# Substitutions in a minibinder against an ImmA/IrrE family metallo-endopeptidase

The target is an ImmA/IrrE family metallo-endopeptidase from Nocardioidaceae, possibly a single domain of it.

Target sequence: MTRDRLMEVFNHCADLGIEVEWAHLGEYVRGGYEWRSGRIYLSLLLTAAQAVSTLVHELGHHKFGDRCTDPIAERRAWEYGAAFLINPEEYREAERLVGHHASALAIELGVTPKLIEAWRRWWQTRGHLLTDLQLGAGEGQ

Starting binder sequence: REFLDYRGASLSEVAESLIEEFGVEVEVVEEGLVVRARISPRFISTIRAPKSDAGIEALLRVLRELQ

In silico complex, binder last:
């Protein structure tokens, strides 16, 4: 589940030539993206759900070529990571099983509540337009 | 089993145990351990743990997640 998701993201990193290093980053830092090298850092202290959620967030920084962290770049990276990792069908099935609460969805999907909130922002602003057009139905969000 | 009692072990003993249990590459450095774990045929992840009981515990937890 979460381990399988993490391995899939690592294989994606391999395809992109991205190195990932787990390290002690201090008490309050979960990860980082070093734009010069393209390397991703993950804290040793992360749970599996935190690790996969942080990893896809840092992939967002890689995707957009972010060089410094500001609120716009952070929000964009979180939404990218969420959309990359969680497809709408997975989200809808999880919501059917455990309800709409972000903490319950996070447990069901093996991610953090923060990634769930980022997914919801993505869905409300961009994702439903692209997905609904592709599916041709289900637009009553 | 009992191999997983890392508390009180030297870094060299921990390194040997990690190689045996997980089949990883381990380097003992001044600040702790550097472990290279093969995640897939194409990907090796680096884990850099400080020399402390908490650091070694975190390293083991990460390795188990990658297994």
């Amino acid at each position: 589940m979460t381990r399988d998701r993490l391995m899939e993201v690592f294989n994606h990193c391999a395809d992109l030539g991205i190195e990932v290093e787990w390290a002690h980053l201090g008490e309050y830092v979960r990860g980082g993206y070093e734009w010069r090298s393209g390397r991703i850092y993950l804290s040793l202290l992360l749970t599996a759900a935190q690790a996969v959620s942080t990893l896809v967030h840092e992939l967002g920084h890689h995707k957009f070529g972010d060089r410094c962290t500001d609120p716009i770049a952070e929000r964009r990276a979180w939404e990218y990571g969420a959309a990359f990792l969680i497809n709408p069908e997975e989200y809808r099935e999880a919501e059917r099983l455990v309800g709409h609460h972000a903490s319950a969805l996070a447990i069901e999907l093996g991610v953090t509540p923060k990634l769930i909130e980022a997914w919801r922002r993505w869905w409300q602003t961009r994702g439903h337009l692209l997905t609904d057009l592709q599916l041709g139905a289900g637009e009553g969000q | 089993r009992e191999f997983l009692d890392y508390r009180g072990a030297s870094l060299s003993e921990v390194a040997e145990s990690l190689i045996e249990e997980f089949g990883v590459e381990v380097e003992v450095v001044e600040e702790g351990l550097v472990v290279r774990a093969r995640i897939s045929p194409r990907f090796i992840s680096t884990i850099r743990a400080p020399k402390s009981d908490a650091g070694i515990e975190a390293l083991l937890r990460v390795l188990r997640e990658l297994q």

All structures and binding effects here are computational predictions, not experimental measurements.

## 1. T46Y

Is the T46Y variant a poorer binder than the starting design?

Prediction: Yes, a poorer binder. Binder Thr46, in strand 3, forms backbone hydrogen bonds with target Val20 and Trp22 and rests against Glu21. Tyrosine keeps all this and also reaches target Glu19, so the contacts do not explain the loss. The starting design remains the current lead.

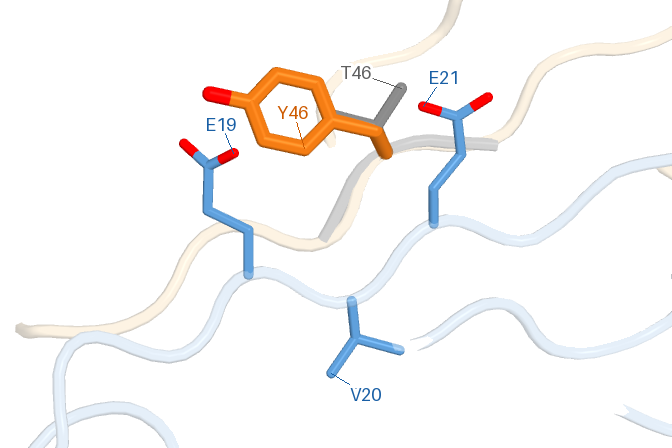
T46Y beside target Glu19, Val20 and Glu21, with the old side chain gray, the new one orange and target residues blue. The close-ups each come from a single predicted structure, whose polar contacts are dashed; the text counts only contacts that most of the models share.

## 2. F43L and I47V

Would swapping the current lead for the F43L/I47V variant improve binding?

Prediction: No, a large setback. Binder Phe43 nestles among target Phe10, Cys13, Ala14 and Val20, while binder Ile47 meets target Trp22. Shrinking both may loosen hydrophobic packing, but the variant cannot be placed reliably on the target.

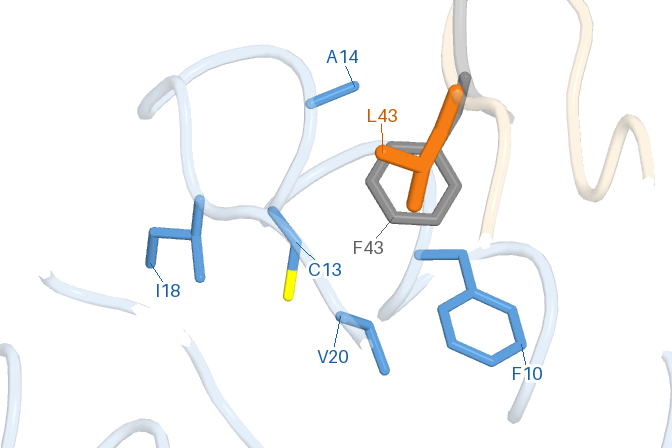
F43L with target Phe10, Cys13, Ala14 and Val20.

## 3. T46F and R48W

How does T46F with R48W rate: helps, hurts or neutral?

Prediction: Hurts badly. Binder Thr46 and Arg48 pair with the target's strand through their backbones, and Arg48 forms a salt bridge with target Glu21. Tryptophan cannot supply that charge, which may contribute, though the variant's binding geometry is uncertain.

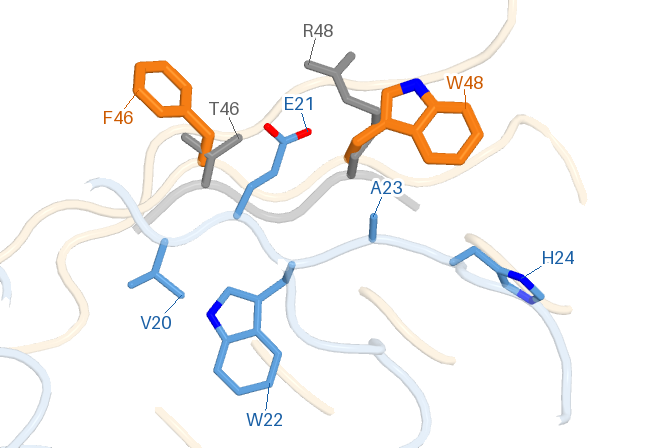
T46F and R48W along target Val20 to His24.

## 4. E65I

In which direction does E65I shift affinity for the target?

Prediction: Upward; affinity likely rises sharply. Binder position 65, in helix 2, lies against target Ala48 before and after. A nonpolar side chain probably suits that methyl group better than a carboxylate, which is costly to shield from water. This variant becomes the current lead.

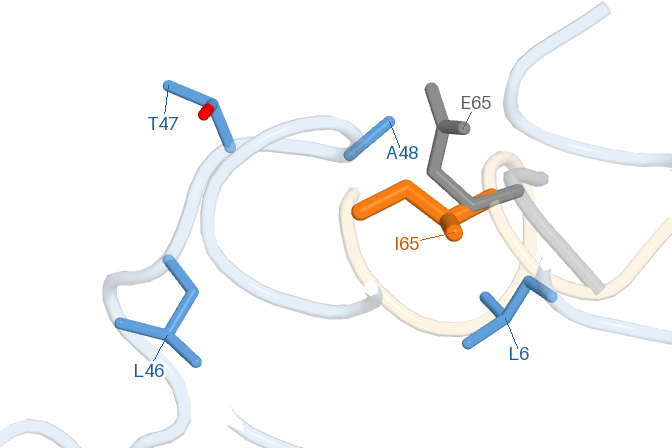
E65I with target Leu6, Leu46, Thr47 and Ala48.

## 5. V14I

What does V14I do to the strength of the complex?

Prediction: Nothing notable. Neither residue at this position in binder helix 1 makes a lasting contact with the target, which probably explains why an extra carbon matters little. The substitution is not kept.

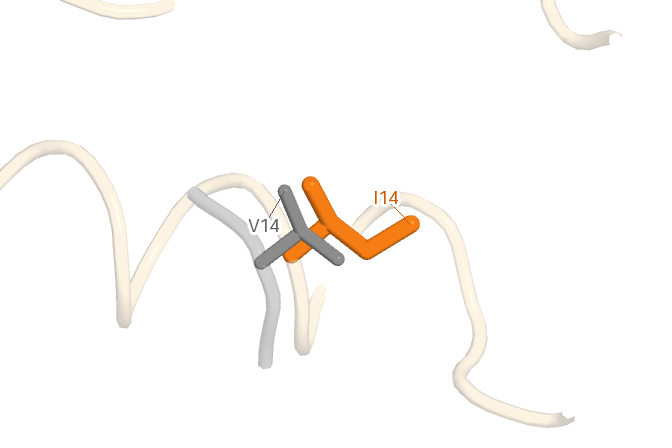
V14I, with no target residue near enough to show.

## 6. S45W and R61L

Does S45W with R61L help or hurt?

Prediction: Hurts greatly. Binder Ser45, in strand 3, hydrogen bonds to target Trp22 and the Val20 backbone, and binder Arg61, in helix 2, to the backbone of target Leu44. No dependable bound structure emerges for the variant. Crowding by tryptophan or the loss of those bonds could be responsible.

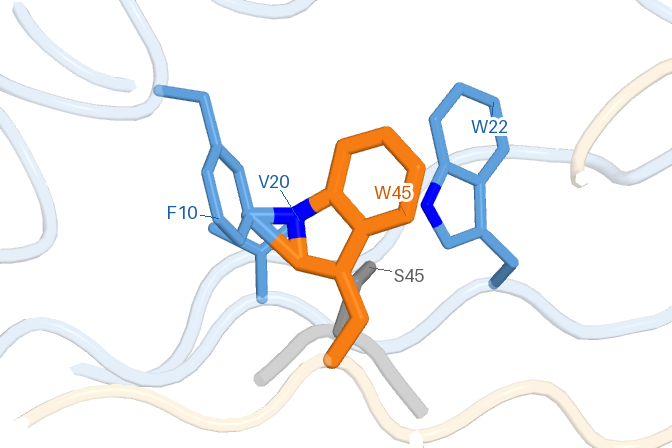
S45W with target Phe10, Val20 and Trp22.

## 7. S40Y and L66R

Is the S40Y/L66R variant a poorer binder than the current lead?

Prediction: Yes, a far poorer binder. In binder strand 2, Ser40 only grazes target Asn11, whereas tyrosine covers target Leu6, Met7 and Phe10, and binder Ile39 loses the latter two. Binder Leu66 touches target Phe10 and Trp22 and bonds through its backbone to Arg3, but arginine finds no steady partner. Added bulk and charge may both disturb this hydrophobic patch.

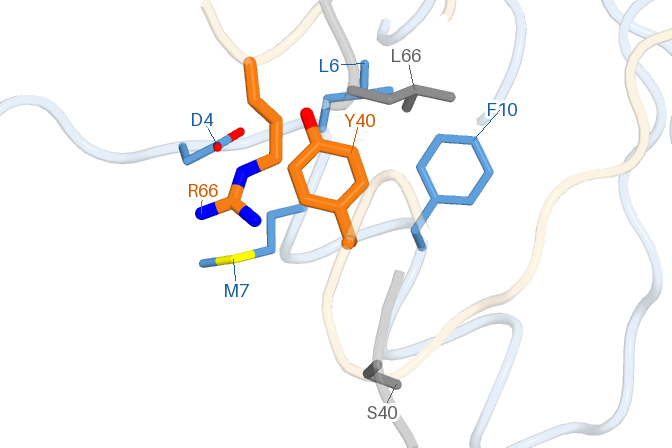
S40Y and L66R near target Leu6, Met7 and Phe10, with the old binder overlaid on the new pose.

## 8. F43L, R48E and P50W

Would swapping the current lead for the F43L/R48E/P50W variant improve binding?

Prediction: No, a major setback. Binder strand 3 loses its ring against target Phe10, turns negative opposite target Glu21, and gains bulk where proline just brushes target Leu44. Charge repulsion is one plausible cause, but the modelled complex is too uncertain to reveal new contacts.

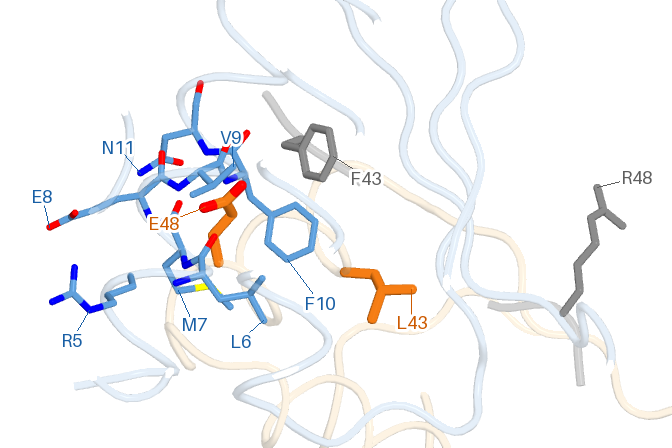
R48E and F43L, overlaid on the earlier design's pose, with target Arg5 to Asn11.

## 9. R48Y

How does R48Y rate: helps, hurts or neutral?

Prediction: Hurts. Tyrosine still leans on target Glu21 and keeps the backbone bond to Trp22, but the salt bridge disappears, as does the backbone bond from binder Thr46 to target Val20. New contacts between binder Arg61 and target Leu45 apparently do not compensate, suggesting that the charge pair matters.

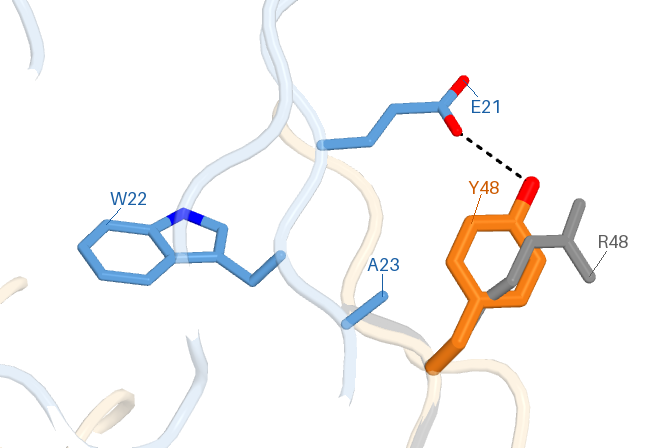
R48Y with target Glu21, Trp22 and Ala23.

## 10. F43L, V62R and I65A

In which direction do F43L, V62R and I65A together shift affinity?

Prediction: Downward; affinity likely drops steeply. Besides losing the Phe43 ring, the binder gains a charge where Val62 meets target Trp22 and Leu44, and shortens its side chain facing target Ala48. Each could erode hydrophobic packing, though how the variant sits is unresolved.

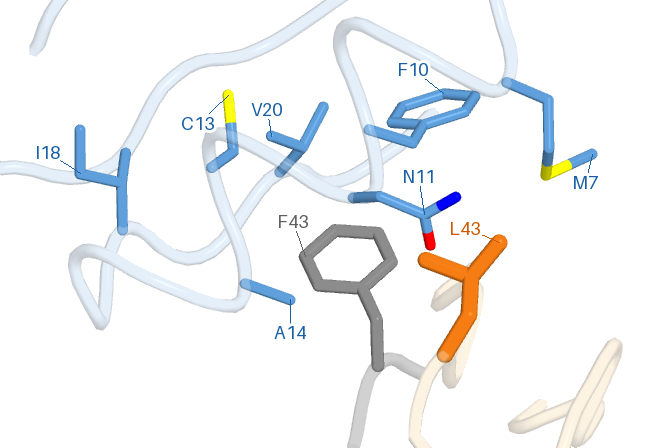
F43L with target residues including Met7, Phe10, Ala14 and Val20.

## 11. L66F

What does L66F do to the strength of the complex?

Prediction: Nothing notable. In binder helix 2, phenylalanine keeps leucine's contacts with target Phe10 and Trp22 and adds Leu6 and Met7. However, the backbone bond to target Arg3 goes, and binder Ile39 parts from target Met7. Gains and losses may cancel, and leucine stays.

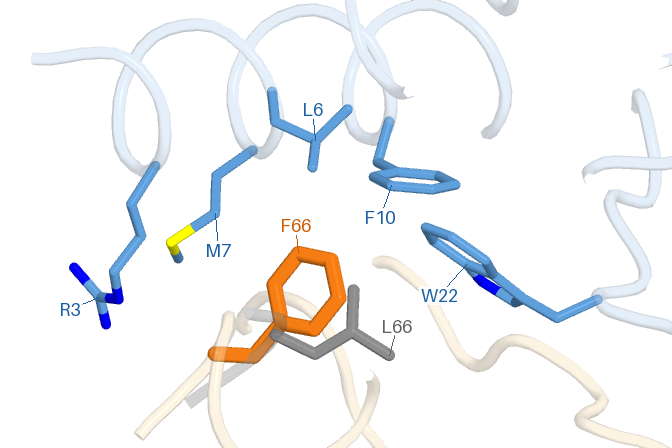
L66F with target Arg3, Leu6, Met7, Phe10 and Trp22.

## 12. F43L

Does F43L alone help or hurt?

Prediction: Hurts. Leucine still touches target Phe10 and Ala14 but no longer reaches Cys13 or Val20. The larger ring seems to fill the space between the target's helix and strand more completely. This loss may contribute to the earlier setbacks involving F43L.

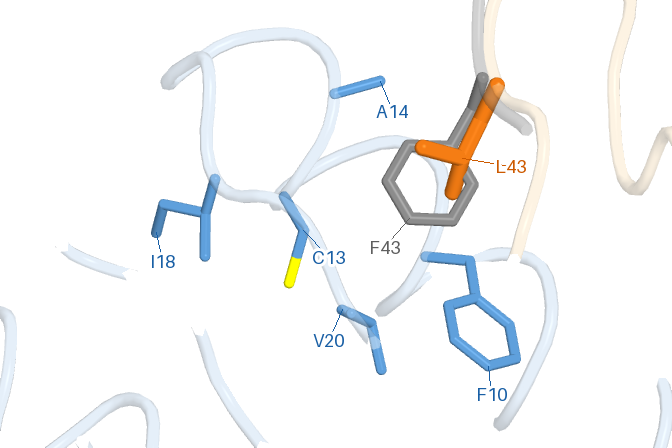
F43L with target Phe10, Cys13, Ala14, Ile18 and Val20.

## 13. I65K

Is the I65K variant a poorer binder than the current lead?

Prediction: Yes, a poorer binder. Lysine retains the contact with target Ala48, reaches Trp22 and hydrogen bonds to the Leu46 backbone. The cost of bringing a charge onto this largely nonpolar surface probably outweighs the added contacts.

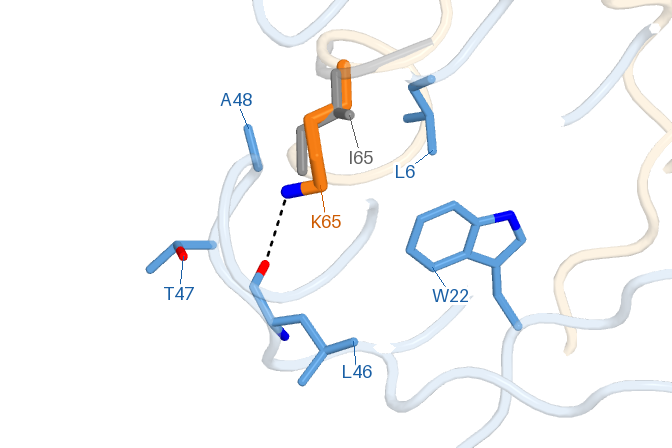
I65K with target Trp22, Leu46, Thr47 and Ala48.

## 14. L4R and S45T

Would swapping the current lead for the L4R/S45T variant improve binding?

Prediction: Yes, an improvement. Binder Thr45 preserves serine's hydrogen bonds to target Val20 and Trp22 and, with an extra methyl group, also presses against Trp22. Binder loop position 4 has no stable target contact either way. Threonine is the likelier contributor, but neither substitution is tested alone. Both join the current lead.

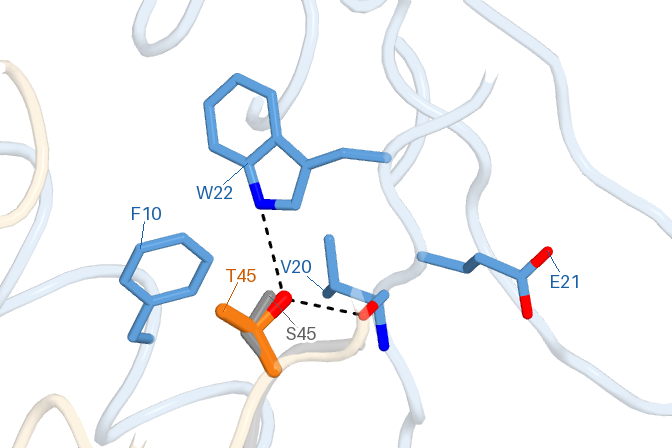
S45T with target Phe10, Val20, Glu21 and Trp22.

## 15. D5N, I39V and V62I

How does D5N with I39V and V62I rate: helps, hurts or neutral?

Prediction: Neutral. Binder Val39 keeps target Phe10 but loses Met7, binder Ile62 keeps target Trp22 but loses Leu44, and binder position 5 stays unengaged. Binder Pro50 leaves target His24, while a hydrogen bond from binder Arg61 to the target's Leu44 backbone may offset these losses. None of the substitutions is kept.

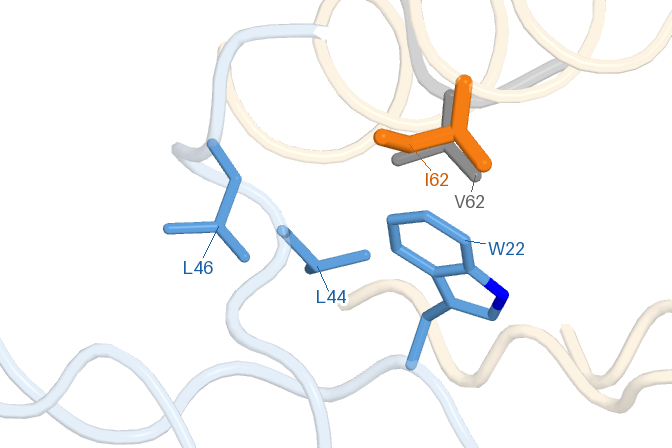
V62I with target Trp22, Leu44 and Leu46.

## 16. A58P, I65R and L66R

In which direction do A58P, I65R and L66R together shift affinity?

Prediction: Downward; affinity likely falls a long way. Binder Arg65 trades packing against target Thr47 and Ala48 for a hydrogen bond to the Leu46 backbone, and binder Arg66 lets go of target Arg3 and Phe10. Binder Pro58 still meets target Leu44, but binder Val62 no longer does. Lost hydrophobic packing and proline's tendency to distort helices may both contribute.

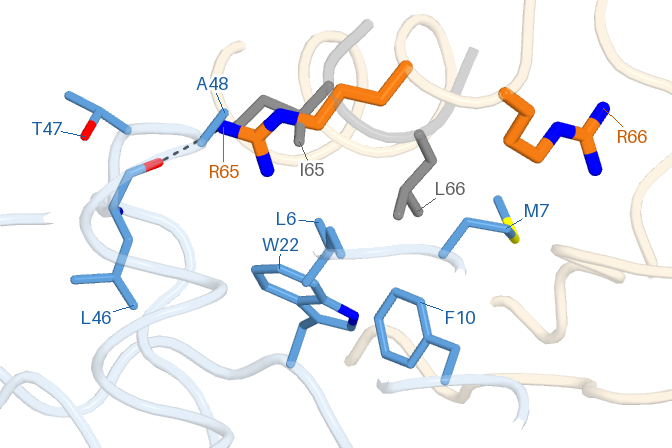
I65R and L66R with target Phe10, Trp22, Leu46, Thr47 and Ala48.

## 17. S17R, I39V and S40T

What do S17R, I39V and S40T do to the strength of the complex?

Prediction: They strengthen it. Binder Thr40 keeps serine's hydrogen bond to target Asn11 and adds packing against Met7 and Asn11. Binder Val39 holds target Met7 and Phe10 as isoleucine does, and position 17, in binder helix 1, makes no persistent contact. Threonine's snugger fit may explain the gain, though its effect is not isolated. All three carry forward.

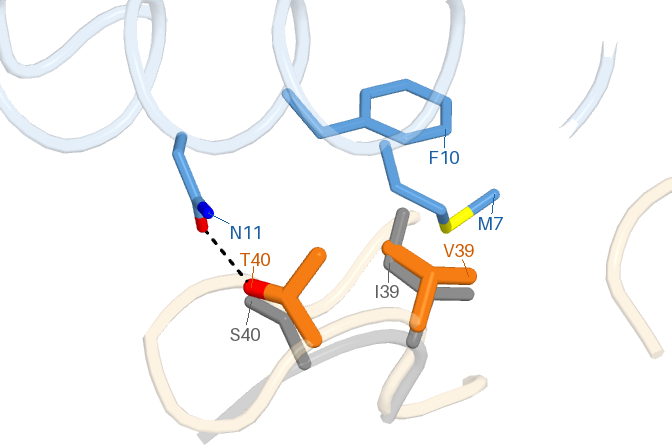
I39V and S40T with target Met7, Phe10 and Asn11.

## 18. R42N, I47V and A49R

Does R42N with I47V and A49R help or hurt?

Prediction: Hurts severely. Binder loop residue Arg42 lies on target Ala14 and forms a salt bridge with Asp15, whereas asparagine only skims target Asn11 and Ala14. Binder Val47 still meets target Trp22, and binder position 49 stays marginal to target Leu44. The lost salt bridge is a plausible cause, but the other substitutions may share the blame.

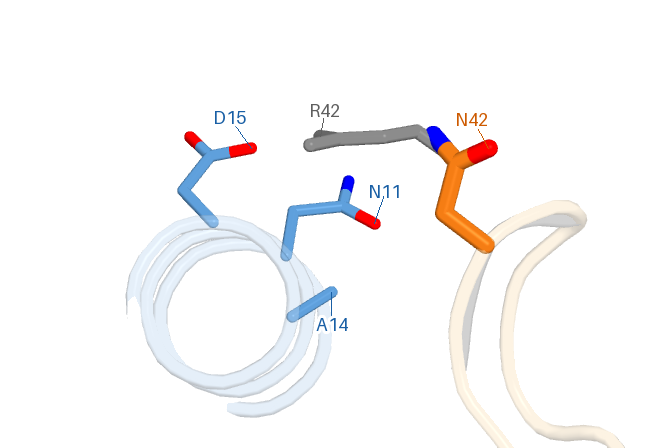
R42N with target Asn11, Ala14 and Asp15.

## What does this target want from a binder?

The best design is variant 17, carrying L4R, S17R, I39V, S40T, S45T and E65I. It is predicted to bind far better than the starting design, with a confidently modelled interface.

Final binder sequence: REFRDYRGASLSEVAERLIEEFGVEVEVVEEGLVVRARVTPRFITTIRAPKSDAGIEALLRVLRILQ

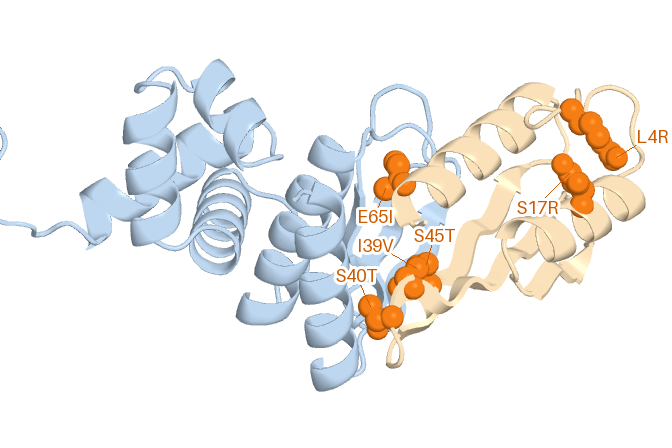
The final complex, with the target pale blue, the binder pale orange and side chains that differ from the start as orange spheres.

The predictions favor a binder strand that pairs with target Val20 and Trp22 through binder Thr46 and Arg48, surrounded by hydrophobic packing. On the binder, that means phenylalanine at 43, aliphatic residues at 39, 47 and 62, leucine or phenylalanine at 66, and especially isoleucine at 65. They also favor arginines at 48 and probably 42, opposite target Glu21 and Asp15. Threonines at binder positions 40 and 45 add packing while keeping hydrogen bonds, although their benefit is seen only in combinations.

The predictions argue against charge at binder position 65, leucine at 43 and tyrosine at 46 or 48. Less directly, combined substitutions warn against arginine at 62 or 66, large aromatics at 40 or 45, and proline within helix 2.